Q: A lone arginine stands out in a site made largely of hydrophobic and acidic residues, on a CopY family transcriptional regulator from Actinomycetes.

The target sequence is: MTQFGELEAAIMDAVWAAGRPLRVREVLERLDRDPEPAYNTVHTVTEILHRKGWLSKEKDGRAFRYGATKTREDYVAGLMGDALAVAEDRTATLARFVQQMQPREAEELHRLLGQAAAGEASK

The starting minibinder, 63 residues long, is: SNFLDDPEWAISFAKVLGALAKKFRNDKEFFSFLVSLLKKILEKTKSEEVKETIRKILEELSQ

A model of the two together, with the target as the first chain:
Amino acid sequence: MTQFGELEAAIMDAVWAAGRPLRVREVLERLDRDPEPAYNTVHTVTEILHRKGWLSKEKDGRAFRYGATKTREDYVAGLMGDALAVAEDRTATLARFVQQMQPREAEELHRLLGQAAAGEASK
Amino acid sequence: SNFLDDPEWAISFAKVLGALAKKFRNDKEFFSFLVSLLKKILEKTKSEEVKETIRKILEELSQ
């Protein structure tokens, strides 16, 4: 799975934050970018996200509304899952990923990972 | 002060672990490890919201 581009990420953030399907005009208004993107640019990238399966497209009068079909957590899990799919040792790979987080968060996760791994090994 | 007590972060992390467990259901060792990690978070967290989220995830994974 390929990481979102800047505008793709901004559009998904807007739709996820809204919690409901949006028209492209509403997406544009929520982006709060300087300079503001052109309407046609936002529409094109919204359509790309729909073709990629990240947005549903529903007719709303003469226009369309776009809603998220997958959560932010689904996006993160997809990226992590693709990396883990090529790993020889997925547990070790996840542990190394956690080691790259903020030191405080990494320390707590290392403890929990060690406890889980130790229980598994003792069987 | 403990990140496991921040419900917003912990819920997101738990949901990621759940989605990974569904994806790797056929890797029995890794799946078991992910479930064990979810159970450890459930045990350690003081947040009822985090507990309820993880209970739902674990129930779904047991299907």
């Amino acid at each position: 799975m390929t990481q979102f581009g800047e505008l793709e990420a901004a559009i998904m953030d807007a739709v996820w934050a809204a919690g409901r399907p949006l028209r492209v005009r509403e997406v544009l208004e929520r982006l709060d970018r300087d300079p503001e993107p052109a309407y046609n640019t936002v529409h094109t990238v919204t359509e790309i996200l729909h073709r990629k399966g990240w947005l549903s497209k529903e007719k709303d009068g003469r226009a369309f509304r776009y809603g998220a079909t997958k959560t932010r957590e689904d996006y993160v899990a997809g990226l992590m899952g693709d990396a883990l799919a090529v790993a020889e040792d997925r547990t070790a790979t996840l542990a190394r990923f956690v080691q790259q987080m903020q030191p405080r968060e990494a320390e707590e996760l290392h403890r929990l990972l060690g406890q889980a791994a130790a229980g598994e090994a003792s069987k | 002060s403990n990140f496991l007590d921040d419900p917003e972060w912990a819920i997101s992390f738990a949901k990621v672990l759940g989605a990974l467990a569904k994806k790797f259901r056929n890797d029995k060792e890794f799946f078991s490890f992910l479930v064990s990690l979810l159970k450890k978070i459930l045990e350690k967290t003081k947040s009822e919201e985090v507990k309820e989220t993880i209970r739902k995830i674990l129930e779904e994974l047991s299907q």

What kind of evidence is there for each swap in the binder?

A: The structures are computed, and so are the effects on binding; neither has been checked by experiment. The starting design has no reliably predicted position on the target.

Q: What does F3Y/L4F/F30H/L37G do?

A: The predicted effect is negative, so the start remains the current lead. Neither design docks convincingly, leaving no contacts to explain the result, though glycine at 37 could destabilize the binder's second helix.

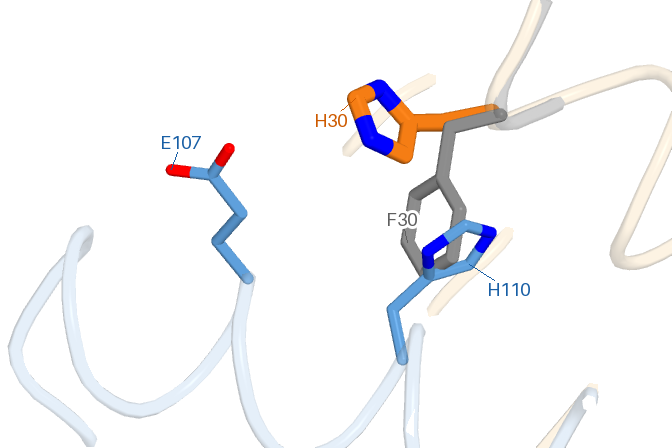
F30H is shown with target Glu107 and His110, the old side chain in gray, the new in orange and target residues in blue. The close-ups each come from a single predicted structure, whose polar contacts are dashed; the discussion ignores those that don't recur across predictions.

Q: And F3K/A19H/F30Q/K40Q?

A: These are expected to hurt and are dropped. Two binder phenylalanines, in the opening loop and second helix, become polar, but the placement is too uncertain to assign a cause.

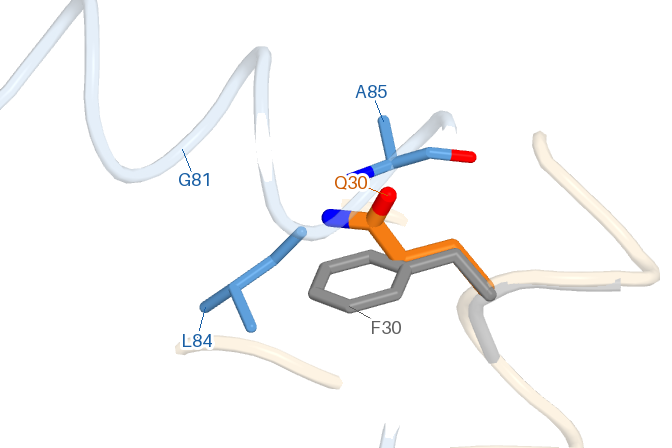
F30Q appears with target Gly81, Leu84 and Ala85.

Q: What about D27W/S36F?

A: Predicted affinity is lower than for the start. Adding aromatic rings to a binder loop and the second helix yields no definite interface.

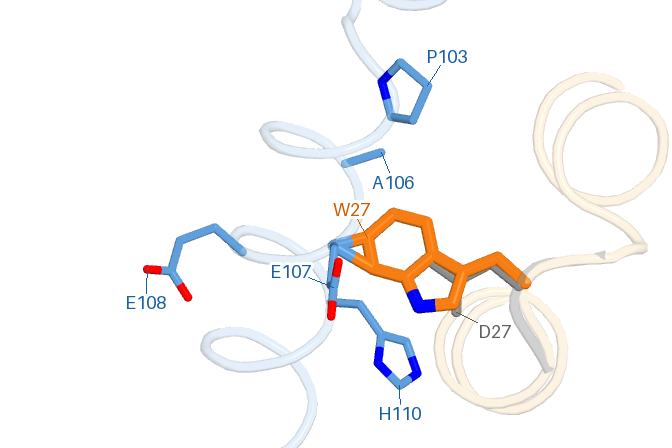
D27W is drawn with target Pro103, Ala106, Glu107, Glu108 and His110.

Q: How does L20V/F30I/F33W/L34M fare?

A: It is predicted to weaken binding, so the start stays. Hydrophobic side chains change shape on the binder's first two helices, with no trustworthy contacts to interpret.

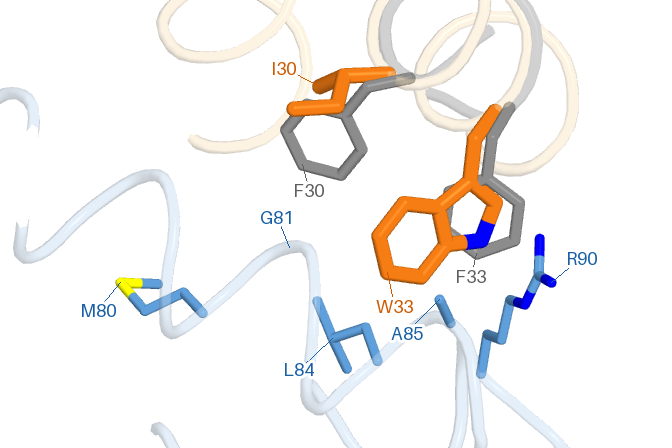
F30I/F33W is shown with target Met80, Leu84 and Arg90.

Q: What comes of F13W/A19K/L20M/F30I?

A: This round's predicted effect is negative too. The swaps fall mostly on the binder's first helix, leave its placement unresolved and are discarded.

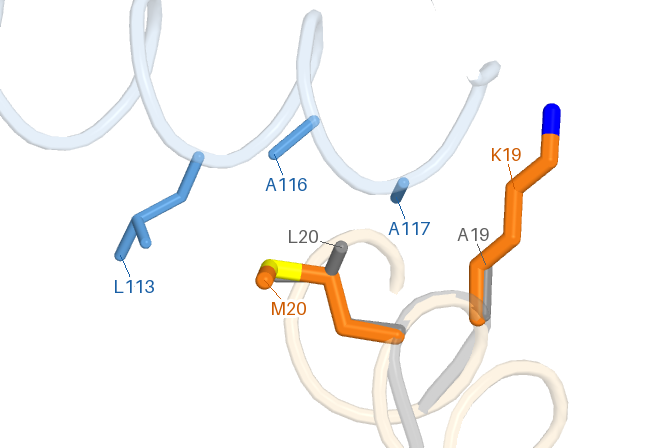
A19K/L20M appears with target Leu113, Ala116 and Ala117.

Q: And N2S/W9M/V16F/E29K?

A: The set is expected to hurt, and the start is still the current lead. It moves aromatic bulk along the binder's first helix and reverses a charge on the second, but no dependable complex shows what matters.

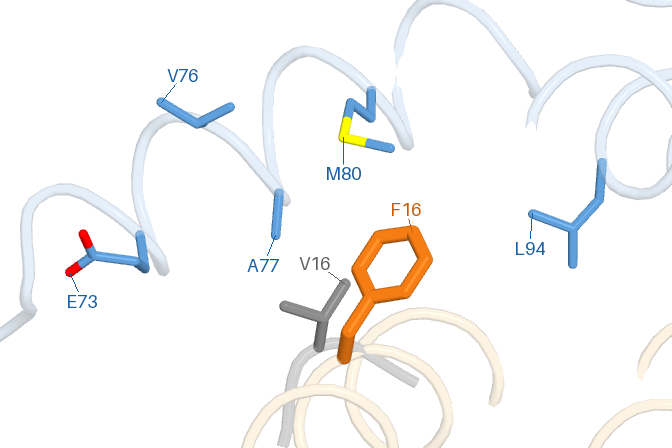
V16F is drawn with target Glu73, Val76, Ala77, Met80 and Leu94.

Q: What does N2S/K40W do?

A: It is predicted to strengthen binding and becomes the current lead. The binder now has a well-defined position. Its loop residue Ser2 hydrogen-bonds to target Gln102, while Trp40, on the second helix, lies against target Glu105, Leu109 and Leu112 and hydrogen-bonds to Glu108. Tryptophan plausibly suits this mixed patch, offering a broad ring to the leucines and an NH to the glutamate. N2S also appears in the previous round, which hints that Trp40 matters more, but neither swap is isolated.

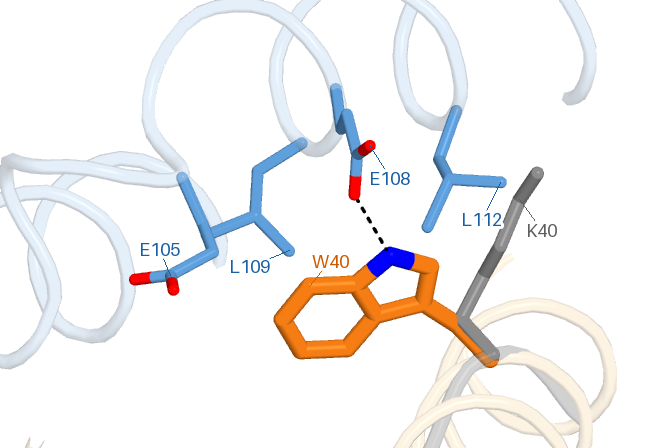
K40W is shown with target Glu105, Glu108, Leu109 and Leu112.

Q: What about F30Y/F33M?

A: Predicted affinity is much lower, and the pair is rejected. In the current lead, binder Phe30 rests on target Leu84, Arg90, Thr91 and Leu94, and binder Phe33 on a patch including target Leu94, Ala95, Leu112 and Leu113. The variant loses its defined position. These largely nonpolar surfaces may disfavor an added hydroxyl, a flexible chain in place of a ring, or both.

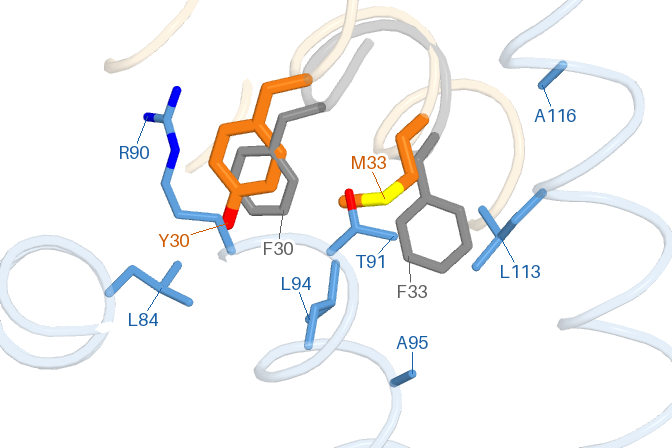
F30Y/F33M appears with target Leu84, Arg90, Thr91, Leu94 and Leu113.

Q: How does D27L/E29R fare?

A: The predicted effect is strongly negative, so neither is kept. Binder Asp27, in a loop, forms a salt bridge with target Arg90 that leucine cannot make. Binder Glu29 sits near target Asp89, so arginine might seem attractive there, yet the variant has no reliable placement. Losing the bridge may outweigh any relief of repulsion.

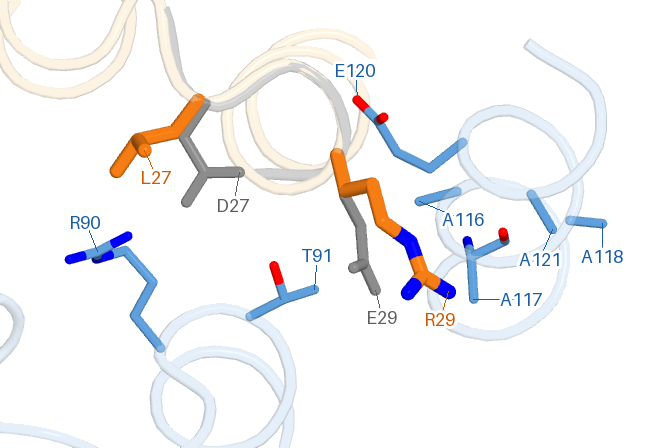
D27L/E29R is drawn with target Arg90, Thr91, Ala117 and Glu120.

Q: And S36L alone?

A: Predicted affinity is higher, and the swap joins the current lead. Binder Ser36 only grazes target Leu112, whereas leucine reaches target Gln115, Ala116 and Ala121. Binder Glu29 and Ser32 also gain contact with target Ala116. The larger, helix-friendly side chain probably helps seat the second helix against the end of the target.

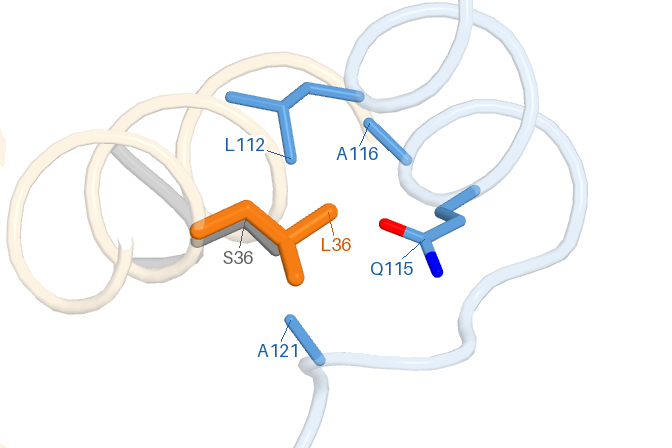
S36L is shown with target Leu112, Gln115, Ala116 and Ala121.

Q: What comes of L17I/F24Y/L37F/W40F?

A: It is expected to hurt badly and is set aside. In the current lead, binder Phe24 meets target Gly81 and Arg90, and binder Leu37 meets target Val98; the variant no longer docks clearly. Phenylalanine at 40 cannot hydrogen-bond to target Glu108, and extra bulk at 24 or 37 may crowd the interface, but these causes cannot be separated.

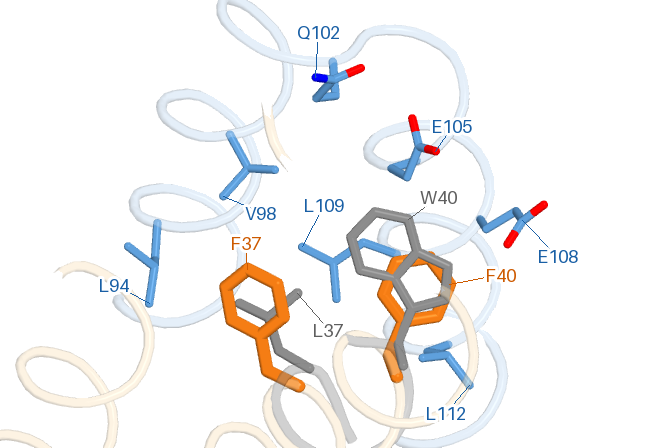
L37F/W40F appears with target Val98, Glu105, Glu108, Leu109 and Leu112.

Q: What about L17K/F24D/E29K/L37M?

A: This is predicted to weaken binding greatly, so the current lead stands. Charges replace binder Leu17, which brushes target Leu94, and the ring of binder Phe24. No credible complex remains, possibly because burying those charges is costly.

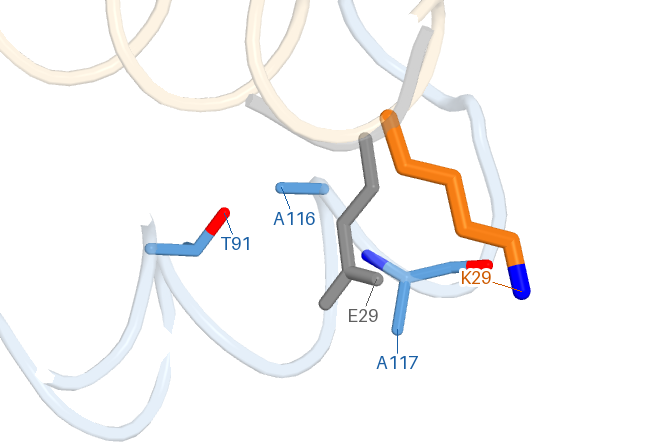
E29K is drawn with target Thr91, Ala116 and Ala117.

Q: And V16I/A19I/R25P/N26G?

A: The predicted effect is strongly positive, and all four carry forward. On the binder's first helix, Ile16 keeps valine's contacts with target Glu73, Val76 and Ala77 and adds Met80. Binder Ile19 packs against target Glu73, Asp74 and Ala77, a stretch that alanine hardly reaches. Binder Ser12 gains target Glu73 and binder Phe24 gains target Leu84 and Ala85, though binder Leu4 leaves target Gln102. Fuller packing is a likely contributor. Binder Pro25 and Gly26, like their predecessors, make no lasting target contact, but they may help by shaping the loop.

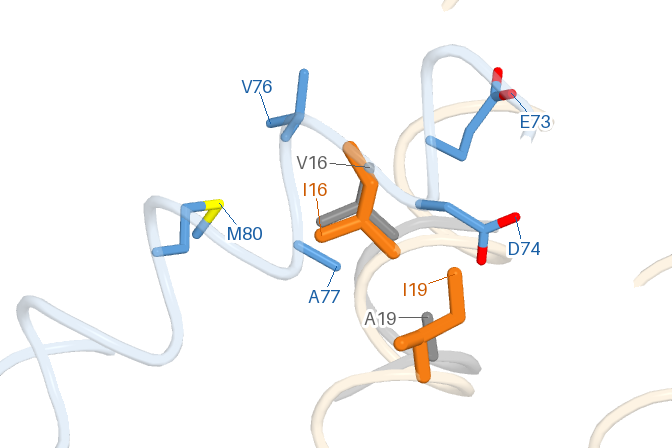
V16I/A19I is shown with target Glu73, Asp74, Val76, Ala77 and Met80.

Q: What does S1N/K44F do?

A: Predicted affinity is far lower, and both are dropped. Binder Lys44 forms salt bridges with target Glu105 and Glu108, while phenylalanine merely skims target Glu108 and Arg111. Binder Glu29 and Ser32 also lose packing, despite some new contacts in the opening loop. This acidic patch seems to prefer a positive charge.

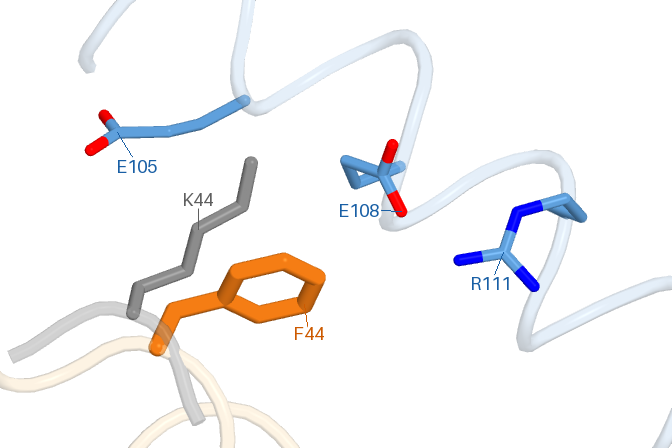
K44F appears with target Glu105, Glu108 and Arg111.

Q: How does E29T/W40L fare?

A: It is expected to hurt and is not adopted. Binder Thr29 removes the repulsion with target Asp89 but gives up glutamate's packing, only brushing target Thr91 and Glu120. Binder Leu40 contacts target Gln115 and Ala116 instead of tryptophan's patch, and the hydrogen bond to target Glu108 is gone. That suggests the binder has shifted.

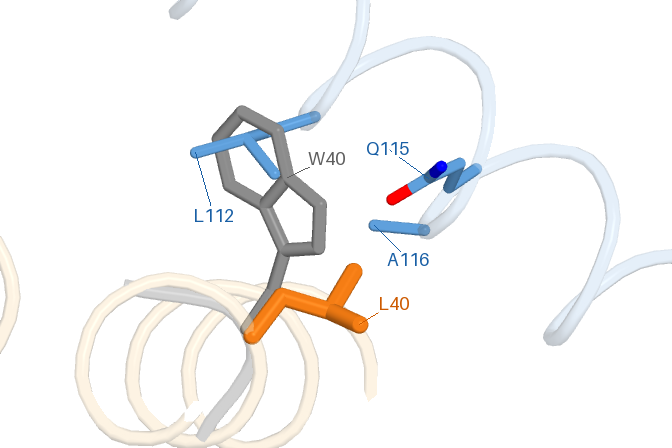
W40L is drawn with target Leu112, Gln115 and Ala116.

Q: What about W9F/E29V/L42K/K56E?

A: This round is predicted to strengthen binding and gives the new current lead. Binder Val29 keeps glutamate's packing against target Thr91, Ala116 and Ala117, adds Glu120 and places no charge near Asp89, which may explain the gain. Binder Phe3 and Leu4 gain contacts with target Gln102, although binder position 9 loses target Met101 and binder Phe33 loses target Ala116. Binder positions 42 and 56 have no persistent target contact before or after, so their share is unknown.

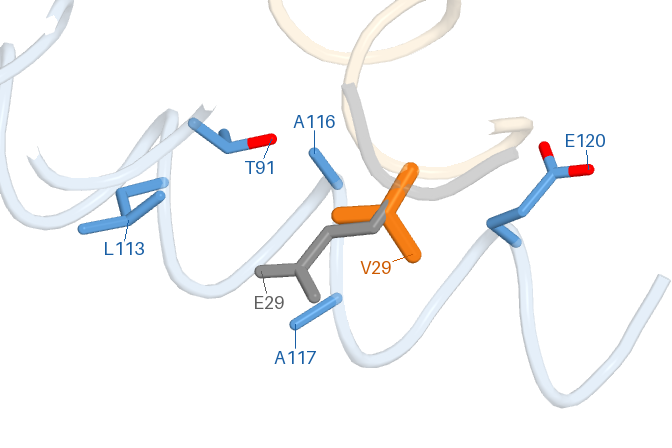
E29V is shown with target Thr91, Leu113, Ala116, Ala117 and Glu120.

Q: And S12N/I16L/I19K/F33Y?

A: The predicted effect is sharply negative, and the set is discarded. It alters binder Ser12, which hydrogen-bonds to target Glu73, along with both isoleucines packed near target Ala77. It also adds a hydroxyl where binder Phe33 lies among target leucines. The variant has no clear placement, and any of these could be responsible.

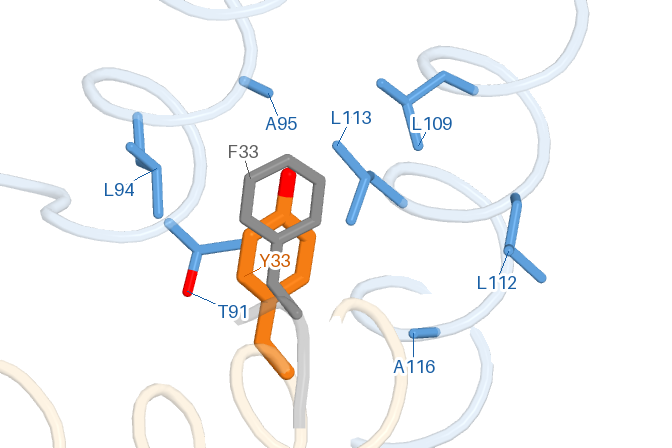
F33Y appears with target Thr91, Leu94, Ala95, Leu112 and Leu113.

Q: Which design is best overall?

A: The one carrying N2S/W9F/V16I/A19I/R25P/N26G/E29V/S36L/K40W/L42K/K56E, with a confidently modeled interface and far higher predicted affinity than the start.

Its sequence is: SSFLDDPEFAISFAKILGILAKKFPGDKVFFSFLVLLLKWIKEKTKSEEVKETIREILEELSQ

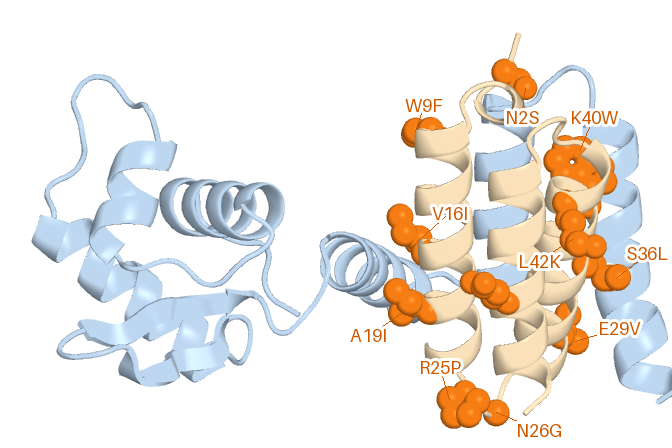
The whole complex shows the target in pale blue and the binder in pale orange, with side chains that differ from the start as orange spheres.

Q: What does this target want from a binder?

A: The predictions favor a two-helix hydrophobic face with matched polar edges. On the binder, isoleucines at 16 and 19 cover the region around target Ala77, and phenylalanines at 24, 30 and 33 span target Leu84, Leu94 and Leu113. Nonpolar binder Val29 and Leu36 flank target Ala116, binder Leu37 meets target Val98, and binder Trp40 supplies both a broad ring and a hydrogen bond.

At the edges, they favor an acid at binder 27 for target Arg90, a base at binder 44 for target Glu108, and serines at binder 2 and 12 for target Gln102 and Glu73. They disfavor adding hydroxyls or charges to the hydrophobic face, shrinking binder Trp40, and replacing salt bridges with hydrophobic residues. Most of these preferences are inferred from swaps made together; only S36L is assessed alone.